# Mutational analysis of a designed minibinder against a Brassica F-box associated domain

The target is an F-box associated domain-containing protein from Brassica. F-box proteins commonly serve as the substrate-recognition subunits of ubiquitin ligases. The structures here are modelled, and every effect on binding is a computed estimate of the interface rather than a laboratory result.

Target sequence: MFEFSCVIENVRYYYGDKGFLWYDEKLKDWRTINGLGLLVRHCRGGSGKIEMADYSGKLLMIWDKYKQYKHHPEKKIWCALIAFEKRNNDDEVWGKVEWANIVRTVPNSCVLLRSEIQAV

Starting design, a minibinder of 90 residues: NNYVPPTADNEEGLRRLKELLKKGGGANARLIKLELKMKKEDEEEEGKIPTIYIGLRPPKQSLKETLEKMAADTDDPKLKAALLAEAAKQ

The two are predicted to dock like this:
């Protein structure tokens, strides 16, 4: 089971077996991010390894996704941009997938190691 | 409306990708270095790609369009139906 985290605009975010969480400093506890259930289900179609990065205050997420047809030799690398919004007097965080696309097709034997985001 | 981010996997491609991103303008352009490895079974054929560079300057895309793209690449019929149903609500 893989677990991933990043910090975006001073909020800690986490992705793992319970989906997306944010750390609420007032409660000193992790809370579920609303609105991303379908993204989580899509991401679970891959190896479980993902990359998370800060893209100008939004979450950039990269994951692999297998074709569910048996014996397909290749998988897709996906990238998505997720915006977060606090609601209900900062008691809730909602996520919205603003953009998502396949960025590359690779052999199933490829494994994501890490990513680095750079300015141009 | 079917934006696909450009990528590169060698030095010449990377140079061209950087040029493309600079020409596009906008402070939102980013270059992503994605490090991969191949599992051991493929190691002998591998003079290939440990690293992919992805050029990002995401266009505006509606939530409906996003969900439809995810559904199109989804083979699980329950997830596909859920993605399409949510897209139809947009």
């Amino acid at each position: 089971m893989f677990e991933f985290s990043c910090v975006i605009e001073n909020v800690r975010y986490y992705y793992g077996d319970k989906g997306f969480l944010w750390y609420d400093e007032k409660l000193k506890d992790w809370r579920t991010i609303n609105g991303l259930g379908l993204l989580v289900r899509h991401c679970r179609g891959g190896s479980g390894k993902i990359e998370m990065a800060d893209y100008s205050g939004k979450l950039l997420m990269i994951w692999d996704k297998y074709k569910q047809y048996k014996h397909h030799p290749e998988k897709k690398i996906w990238c998505a941009l997720i915006a977060f919004e606090k609601r209900n007097n900062d008691d809730e965080v909602w996520g919205k997938v603003e953009w998502a696309n396949i960025v590359r097709t690779v052999p199933n034997s490829c494994v994501l190691l890490r990513s680095e985001i750079q300015a141009v | 409306n079917n934006y696909v981010p450009p990528t590169a996997d060698n030095e010449e491609g990377l140079r061209r990708l950087k040029e493309l991103l600079k020409k596009g303008g906008g402070a939102n352009a980013r270059l992503i270095k994605l490090e991969l490895k191949m599992k051991k079974e493929d190691e002998e054929e591998e003079g290939k790609i440990p690293t992919i560079y992805i050029g990002l300057r995401p266009p505006k895309q509606s939530l409906k369009e996003t969900l439809e793209k995810m559904a199109a690449d989804t083979d699980d019929p329950k997830l596909k139906a859920a993605l399409l149903a949510e897209a139809a609500k947009q």

The starting design lays its first strand, residues 30 to 39, along the target segment from Ser109 to Gln118, and the two pair backbone to backbone. Binder residues Ile32, Leu34 and Leu36 turn toward the target's Leu60, Ile62 and Leu112. The second strand brings Ile52, Ile54 and Leu56 to the target's Arg104, Val103 and Trp99. The second helix lies near the target's Trp78 and Trp99, and the third reaches Leu38, Arg41 and His42. Acidic binder residues Asp9, Asp73 and Asp75 face the target's Arg104 and Lys67. This design is the first parent, and each mutant is compared with the parent of its moment.

## 1. K78E

Lys78, in the binder's third helix, makes only marginal contact with the target's Arg41. The mutation reverses its charge. When K78E is introduced, the complex with the target is predicted to be no different, and the parent stands. Glu78 remains just as marginal to Arg41, probably too peripheral for its more compatible charge to matter.

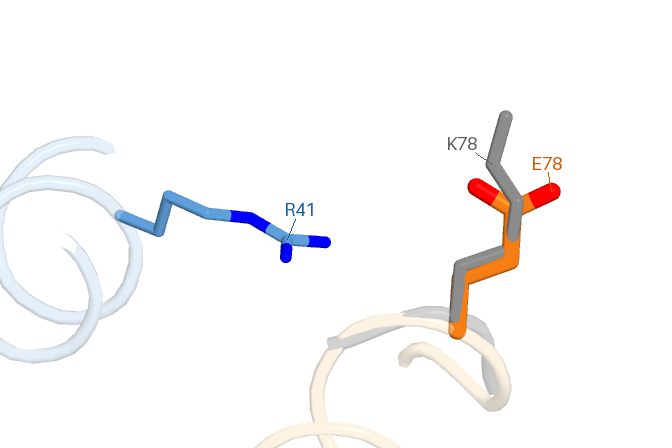
Close-up of K78E near the target's Arg41, with the old side chain in gray, the new one in orange and the target in blue. Here and below, any dashes link polar atoms that lie close in one sampled model; the discussion ignores those that don't recur across predictions.

## 2. L21V + E35D

Leu21, in the first helix, rests against the target's Val120. Glu35, in the first strand, pairs through its backbone with Leu113 and Arg114 and forms a salt bridge with Arg114. If L21V + E35D is tested, it should come out level with the parent, which is kept. Val21 still meets Val120, and Asp35 keeps both the pairing and the salt bridge. Each mutation shortens a side chain but preserves its character, which may be why little changes.

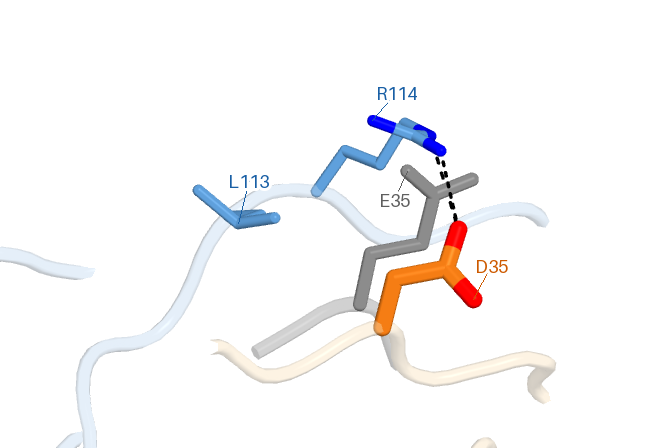
Close-up of E35D, with the target's Leu113 and Arg114.

## 3. I52T + A82K

Ile52, in the second strand, lies against the target's Arg104, while Ala82, in the third helix, only grazes Leu38 and Arg41. The I52T + A82K variant is likely to bind the target less avidly than the parent, so neither mutation is carried forward. Thr52 gains a hydrogen bond to Arg104, and Lys82 rests on Leu38 but sits close to Arg41. Repulsion between those two positive charges is a plausible cost, though the mutations are not separated.

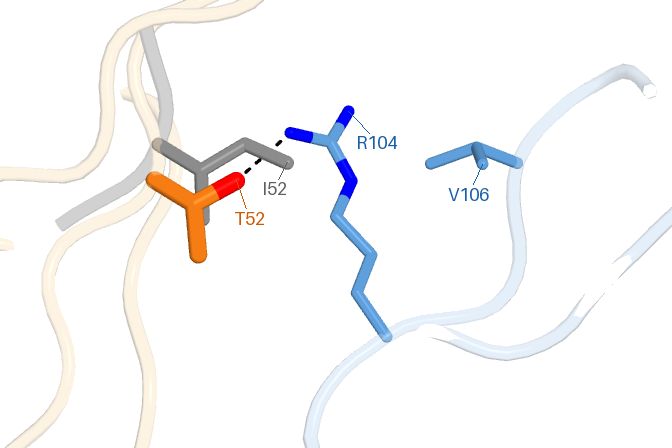
Close-up of I52T, with the target's Arg104 and Val106.

## 4. K33L + L34P

Both residues belong to the first strand. Lys33 pairs through its backbone with the target's Glu116, and Leu34 sits against Ile62 and Leu112. The modelled complex between the target and the K33L + L34P variant binds far less tightly than the parent, which is retained. Neither new residue can be placed reliably against the target. Proline has no backbone N–H to give and fits poorly within a strand, so L34P may disrupt the pairing, but K33L cannot be cleared.

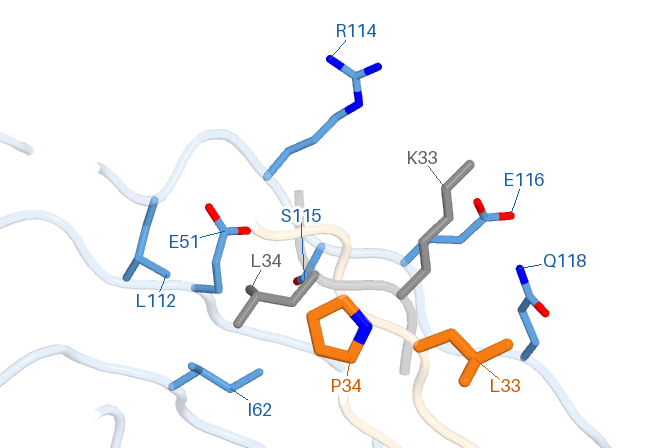
Close-up of K33L and L34P laid onto the earlier design's pose, with target residues including Ile62, Leu112 and Glu116.

## 5. L36F + P58K

Leu36, in the first strand, covers the target's Leu112. Pro58, in a loop, rests on Tyr55. It seems from the predictions that L36F + P58K, when placed in the parent, is inconsequential for binding, and the parent is unchanged. Phe36 spreads over Ile77, Cys110, Val111 and Leu112, whereas Lys58 has no lasting contact. The broader hydrophobic surface at 36 may offset what is lost at 58.

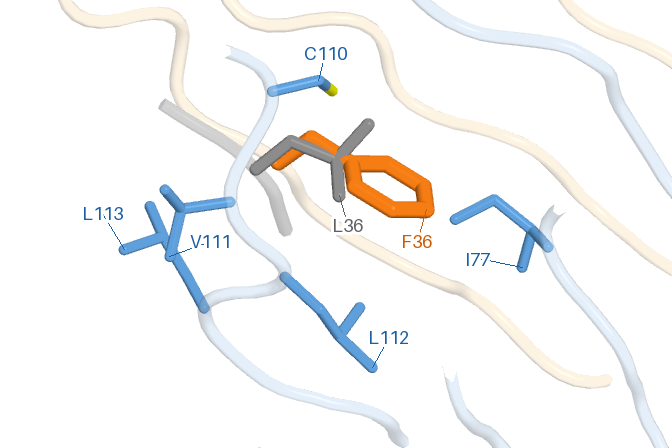
Close-up of L36F, with target residues Ile77, Cys110, Val111, Leu112 and Leu113.

## 6. K37E + P50V

Lys37, in the first strand, pairs through its backbone with the target's Val111 and lies against Leu113. Pro50, in the second strand, has no lasting contact with the target. For the K37E + P50V variant, we'd expect binding to be stronger than the parent's, and it becomes the new parent. Glu37 repeats the contacts of Lys37, and Val50 remains without any. Elsewhere, binder Lys69 now meets Trp78, while Asp73 loses its salt bridge with Lys67. These contacts do not explain the gain, nor show which mutation brings it.

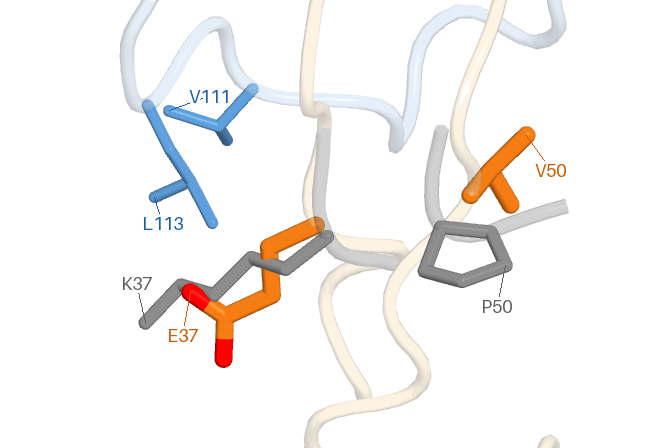
Close-up of K37E and P50V, with the target's Val111 and Leu113.

## 7. P58I + D73A

In this parent, Pro58 touches the target's Tyr55 and Trp99. Asp73, in the second helix, hydrogen-bonds to Trp78 and also lies against Ile102. When P58I + D73A is introduced, the complex with the target is predicted to be weaker, and the parent stays. Ile58 keeps Tyr55 and exchanges Trp99 for Leu81; Ala73 keeps only a contact with Trp78. Alanine cannot replace the side-chain hydrogen bond of aspartate, a likely part of the loss, although P58I may contribute.

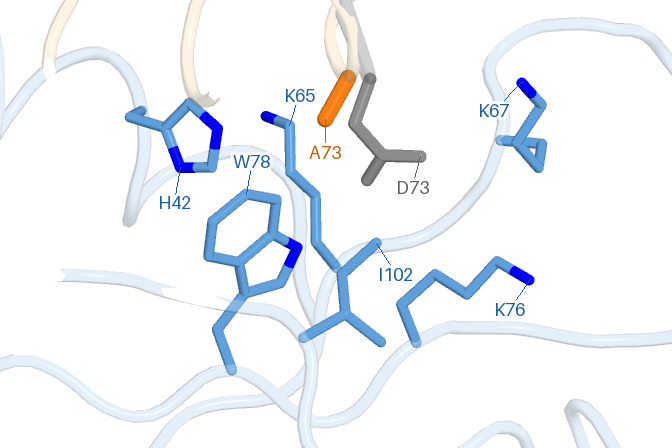
Close-up of D73A, with target residues including Lys67, Trp78 and Ile102.

## 8. I54V + K69I

Ile54, in the second strand, sits against the target's Val103. Lys69, in the second helix, lies along Trp78 and Asn101. If I54V + K69I is tested, it should come out ahead of the parent, and both mutations are carried forward. Val54 and Ile69 touch the same target residues as before, and the salt bridge from Asp73 to Lys67 returns. An uncharged, greasy side chain at 69 may suit Trp78 better than lysine, but the pair leaves the credit undivided.

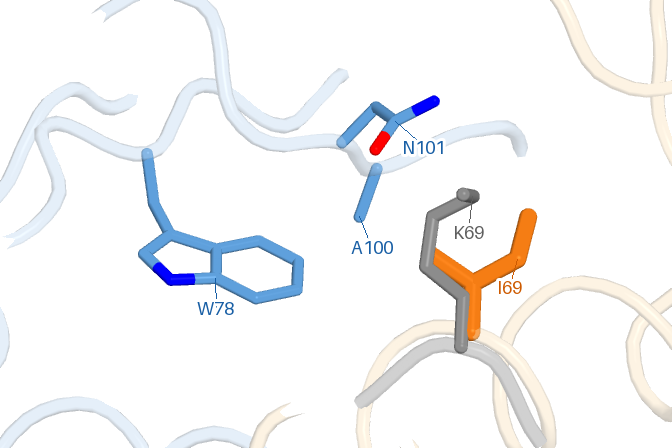
Close-up of K69I, with the target's Trp78, Ala100 and Asn101.

## 9. K18A + R57M

Lys18, in the first helix, only skims the target's Val120, and Arg57, in a loop, does much the same at Tyr55. The K18A + R57M variant is likely to bind the target about as well as the parent, which remains in place. Ala18 and Met57 are equally slight in their contacts. Both positions seem too marginal for the loss of a positive charge to register.

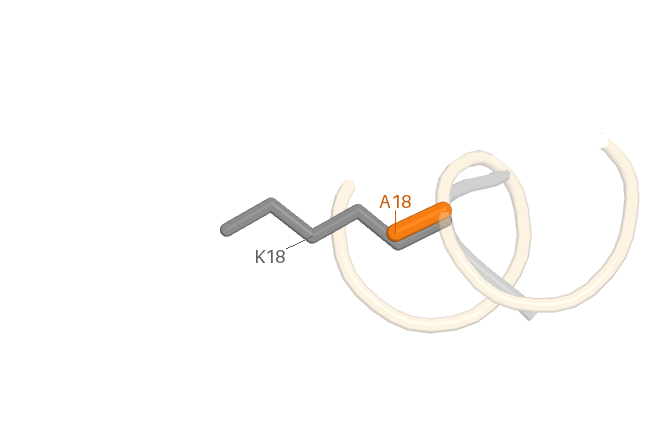
Close-up of K18A, where no target residue is close enough to be drawn.

## 10. A29G + I32T

Ala29 precedes the first strand and lightly touches the target's Tyr55 and Val120. Ile32, within the strand, lies against Leu60 and Ile117. The modelled complex between the target and the A29G + I32T variant binds far less tightly than the parent, which is kept. Gly29 loses its touch on Tyr55, and Thr32 holds Leu60 but not Ile117. Threonine is smaller and more polar than isoleucine, a likely handicap on this hydrophobic surface, though A29G may share the blame.

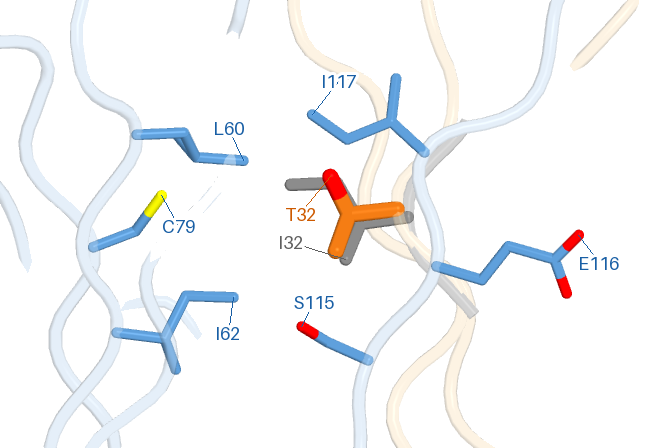
Close-up of I32T, with target residues including Leu60, Ile62 and Ile117.

## 11. E35N + P58N

Glu35 combines backbone pairing to the target's Leu113 and Arg114 with a salt bridge to Arg114. Pro58 here rests on Trp99. It seems from the modelling that E35N + P58N, when placed in the parent, is inconsequential for binding, and the parent is unchanged. Asn35 preserves the backbone pairing but, being uncharged, loses the salt bridge; Asn58 makes only slight contact with Tyr55. The retained pairing may matter more than the lost charge.

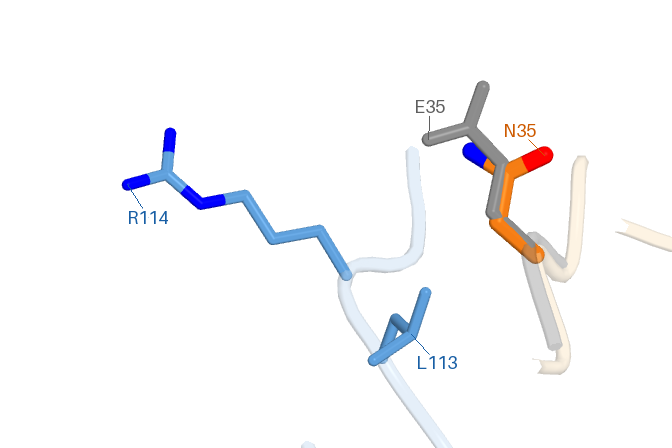
Close-up of E35N, with the target's Leu113 and Arg114.

## 12. L67Y + P77E

Leu67, in the second helix, brushes the target's Leu38. Pro77, in the third, has no lasting contact. For the L67Y + P77E variant, we'd expect binding to be on par with the parent's, so the parent stands. Tyr67 rests more fully on Leu38, and Glu77 remains free of the target. Nearby, binder Asp75 gives up its salt bridge with Lys67, which may cancel the benefit of the larger aromatic ring.

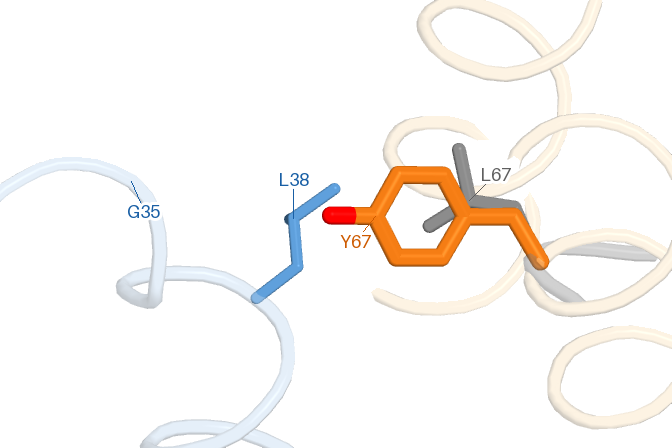
Close-up of L67Y, with the target's Gly35 and Leu38.

## 13. K18I + L67V

Lys18 and Leu67 have the same slight contacts in this parent, with the target's Val120 and Leu38 respectively. When K18I + L67V is introduced, the complex with the target is predicted to be no different, and neither mutation is adopted. Ile18 still only skims Val120, and the smaller Val67 loses its touch on Leu38. Such slight contacts probably contribute little in the first place.

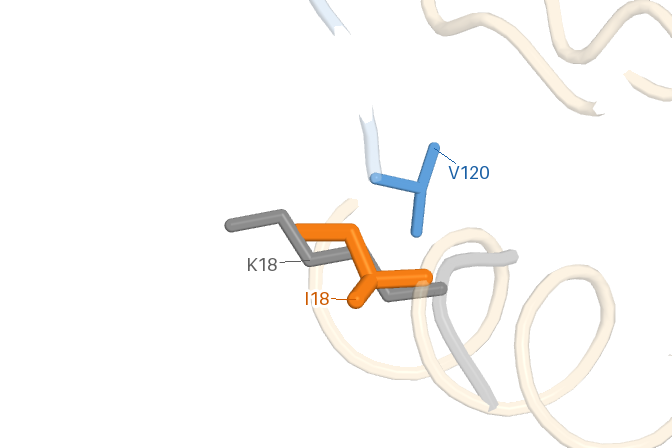
Close-up of K18I, with the target's Val120.

## 14. V54L

Val54, in the second strand, sits against the target's Val103. The mutation lengthens the side chain without changing its hydrophobic character. If V54L is tested, it should come out level with the parent, which is retained. Leu54 covers Val103 as valine does, so this site probably asks for a hydrophobic residue without being strict about its size.

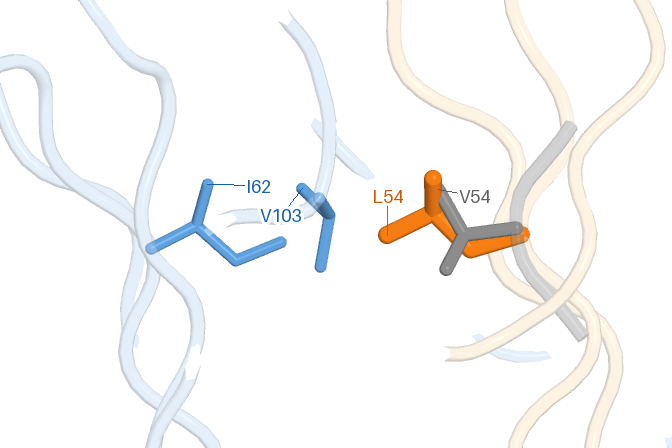
Close-up of V54L, with the target's Ile62 and Val103.

## 15. L31V + Y53E

Leu31, in the first strand, pairs through its backbone with the target's Gln118. Tyr53, in the second strand, touches Gln118 lightly. The L31V + Y53E variant is likely to bind the target much less avidly than the parent, which stays. Val31 maintains the pairing, but Glu53 has no lasting contact. Binder Pro5 also leaves Trp99, and Leu56 leaves Tyr55. Those hydrophobic losses may account for part of the drop; which mutation causes them is unresolved.

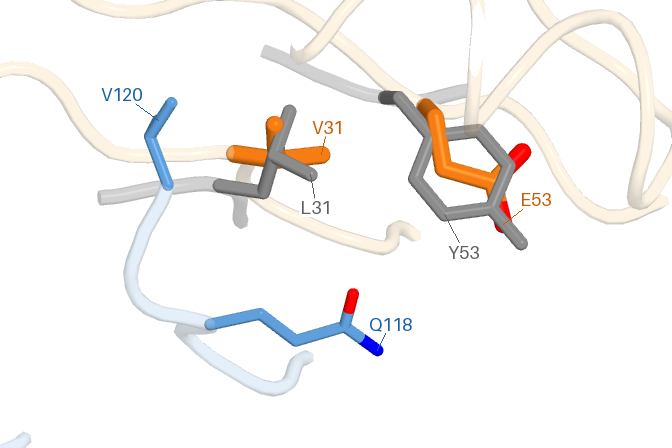
Close-up of L31V and Y53E, with the target's Gln118 and Val120.

## 16. R30Y + K39M

Arg30 opens the first strand, lying against the target's Tyr55 and Ile117 and hydrogen-bonding to Ser56. Lys39, just past the strand, has slight contact with Ser109. The modelled complex between the target and the R30Y + K39M variant binds as tightly as the parent, and the parent is kept. Tyr30 preserves all three contacts and adds Ala119, while Met39 settles against Ser109. Tyrosine, with both a ring and a hydroxyl, seems able to stand in for arginine here.

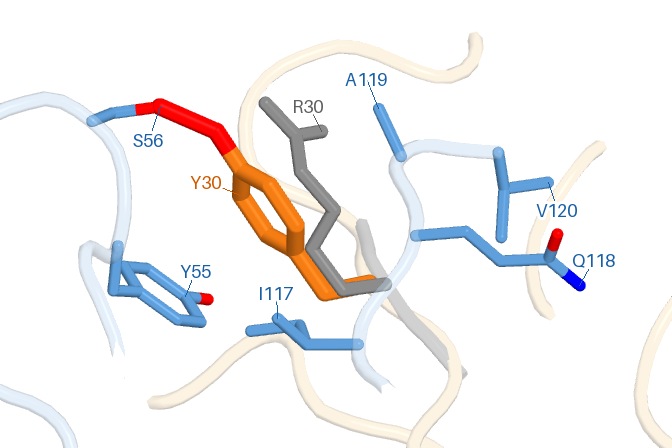
Close-up of R30Y, with target residues including Tyr55, Ser56, Ile117 and Ala119.

## 17. I52H

Ile52 lies against the target's Arg104 and makes no hydrogen bond. The mutation exchanges an aliphatic side chain for a polar aromatic one. It seems from the predictions that I52H, when placed in the parent, is favorable to binding, and it is carried forward. The side chain of His52 hydrogen-bonds to Arg104 and to the backbone of Val103 while still resting on Arg104. Thr52 also bonded to Arg104, in a weaker pair, so the added bond to Val103 may be what sets histidine apart.

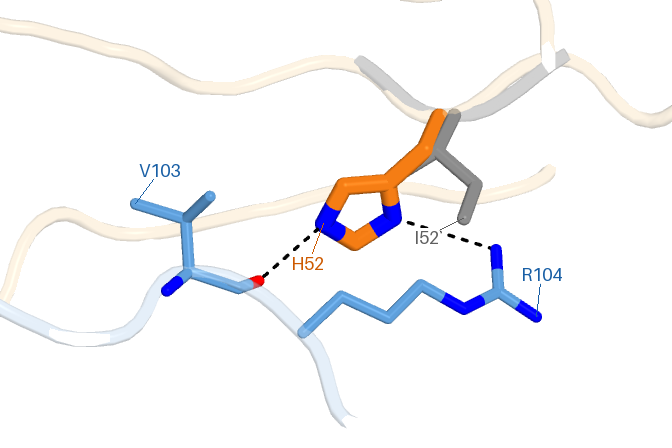
Close-up of I52H, with the target's Val103 and Arg104.

## 18. L36R + T66A

Leu36 lies against the target's Cys110 and Leu112. Thr66, in the second helix, touches Trp99 and Ala100. For the L36R + T66A variant, we'd expect binding to be much weaker than the parent's, and the parent stands. Neither Arg36 nor Ala66 can be placed dependably at the interface. A charged arginine is a poor match for the hydrophobic surface that Leu36 covers, but the effect of T66A is not isolated.

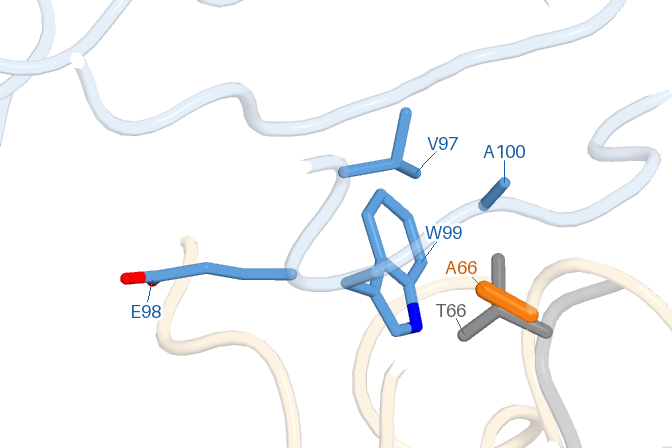
Close-up of T66A, with the target's Val97, Glu98, Trp99 and Ala100.

## The final design

The best design is the parent that emerges from I52H. It carries K37E, P50V, I52H, I54V and K69I, and is predicted to bind far better than the starting design.

Final design: NNYVPPTADNEEGLRRLKELLKKGGGANARLIKLELEMKKEDEEEEGKIVTHYVGLRPPKQSLKETLEIMAADTDDPKLKAALLAEAAKQ

Its first strand keeps the backbone pairing with the target, His52 holds Val103 and Arg104, and Ile69 lies on Trp78. Asp73 forms a salt bridge with Lys67, and the side chain of Asp75 hydrogen-bonds to the backbone of Gln68 and Tyr69.

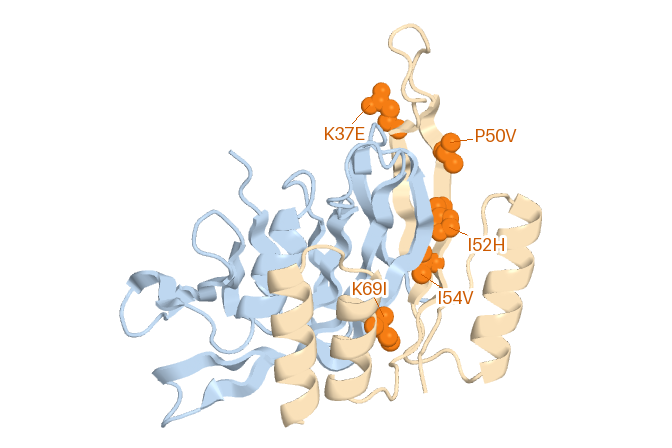
The whole final complex, with the target in pale blue, the binder in pale orange and the side chains that differ from the start as orange spheres.

## What this target wants from a binder

The predictions favor a binder strand that pairs cleanly with the target's edge from Ser109 to Gln118. Its inward positions, 32, 34 and 36, call for hydrophobic side chains over Leu60, Ile62, Cys110 and Leu112. Position 36 appears to accept phenylalanine as well as leucine. Proline at 34, threonine at 32 and arginine at 36 all occur in strongly unfavorable pairs, and are best avoided even though their partners may share the fault. Position 35 tolerates aspartate or asparagine, which suggests that its backbone matters more than its salt bridge.

On the second strand, position 52 offers the clearest lesson, since I52H was tested alone: a side chain that can hydrogen-bond to both Arg104 and the backbone of Val103 is favored. Position 54 needs only a modest hydrophobic residue, valine or leucine, against Val103. Glutamate at 53 is a risk, though it was seen only alongside L31V.

On the second helix, isoleucine at 69 suits the surface around Trp78, with the caveat that it arrived with I54V. An acid at 73 is worth keeping near Lys67 and Trp78, although its salt bridge comes and goes without a consistent effect. Near Arg41, added positive charge is better avoided. Glutamate at 37 and valine at 50 are favored as a pair, for reasons the contacts leave open.

Positions 18, 67, 77 and 78 are forgiving, and offer room to adjust other properties at little predicted cost to binding.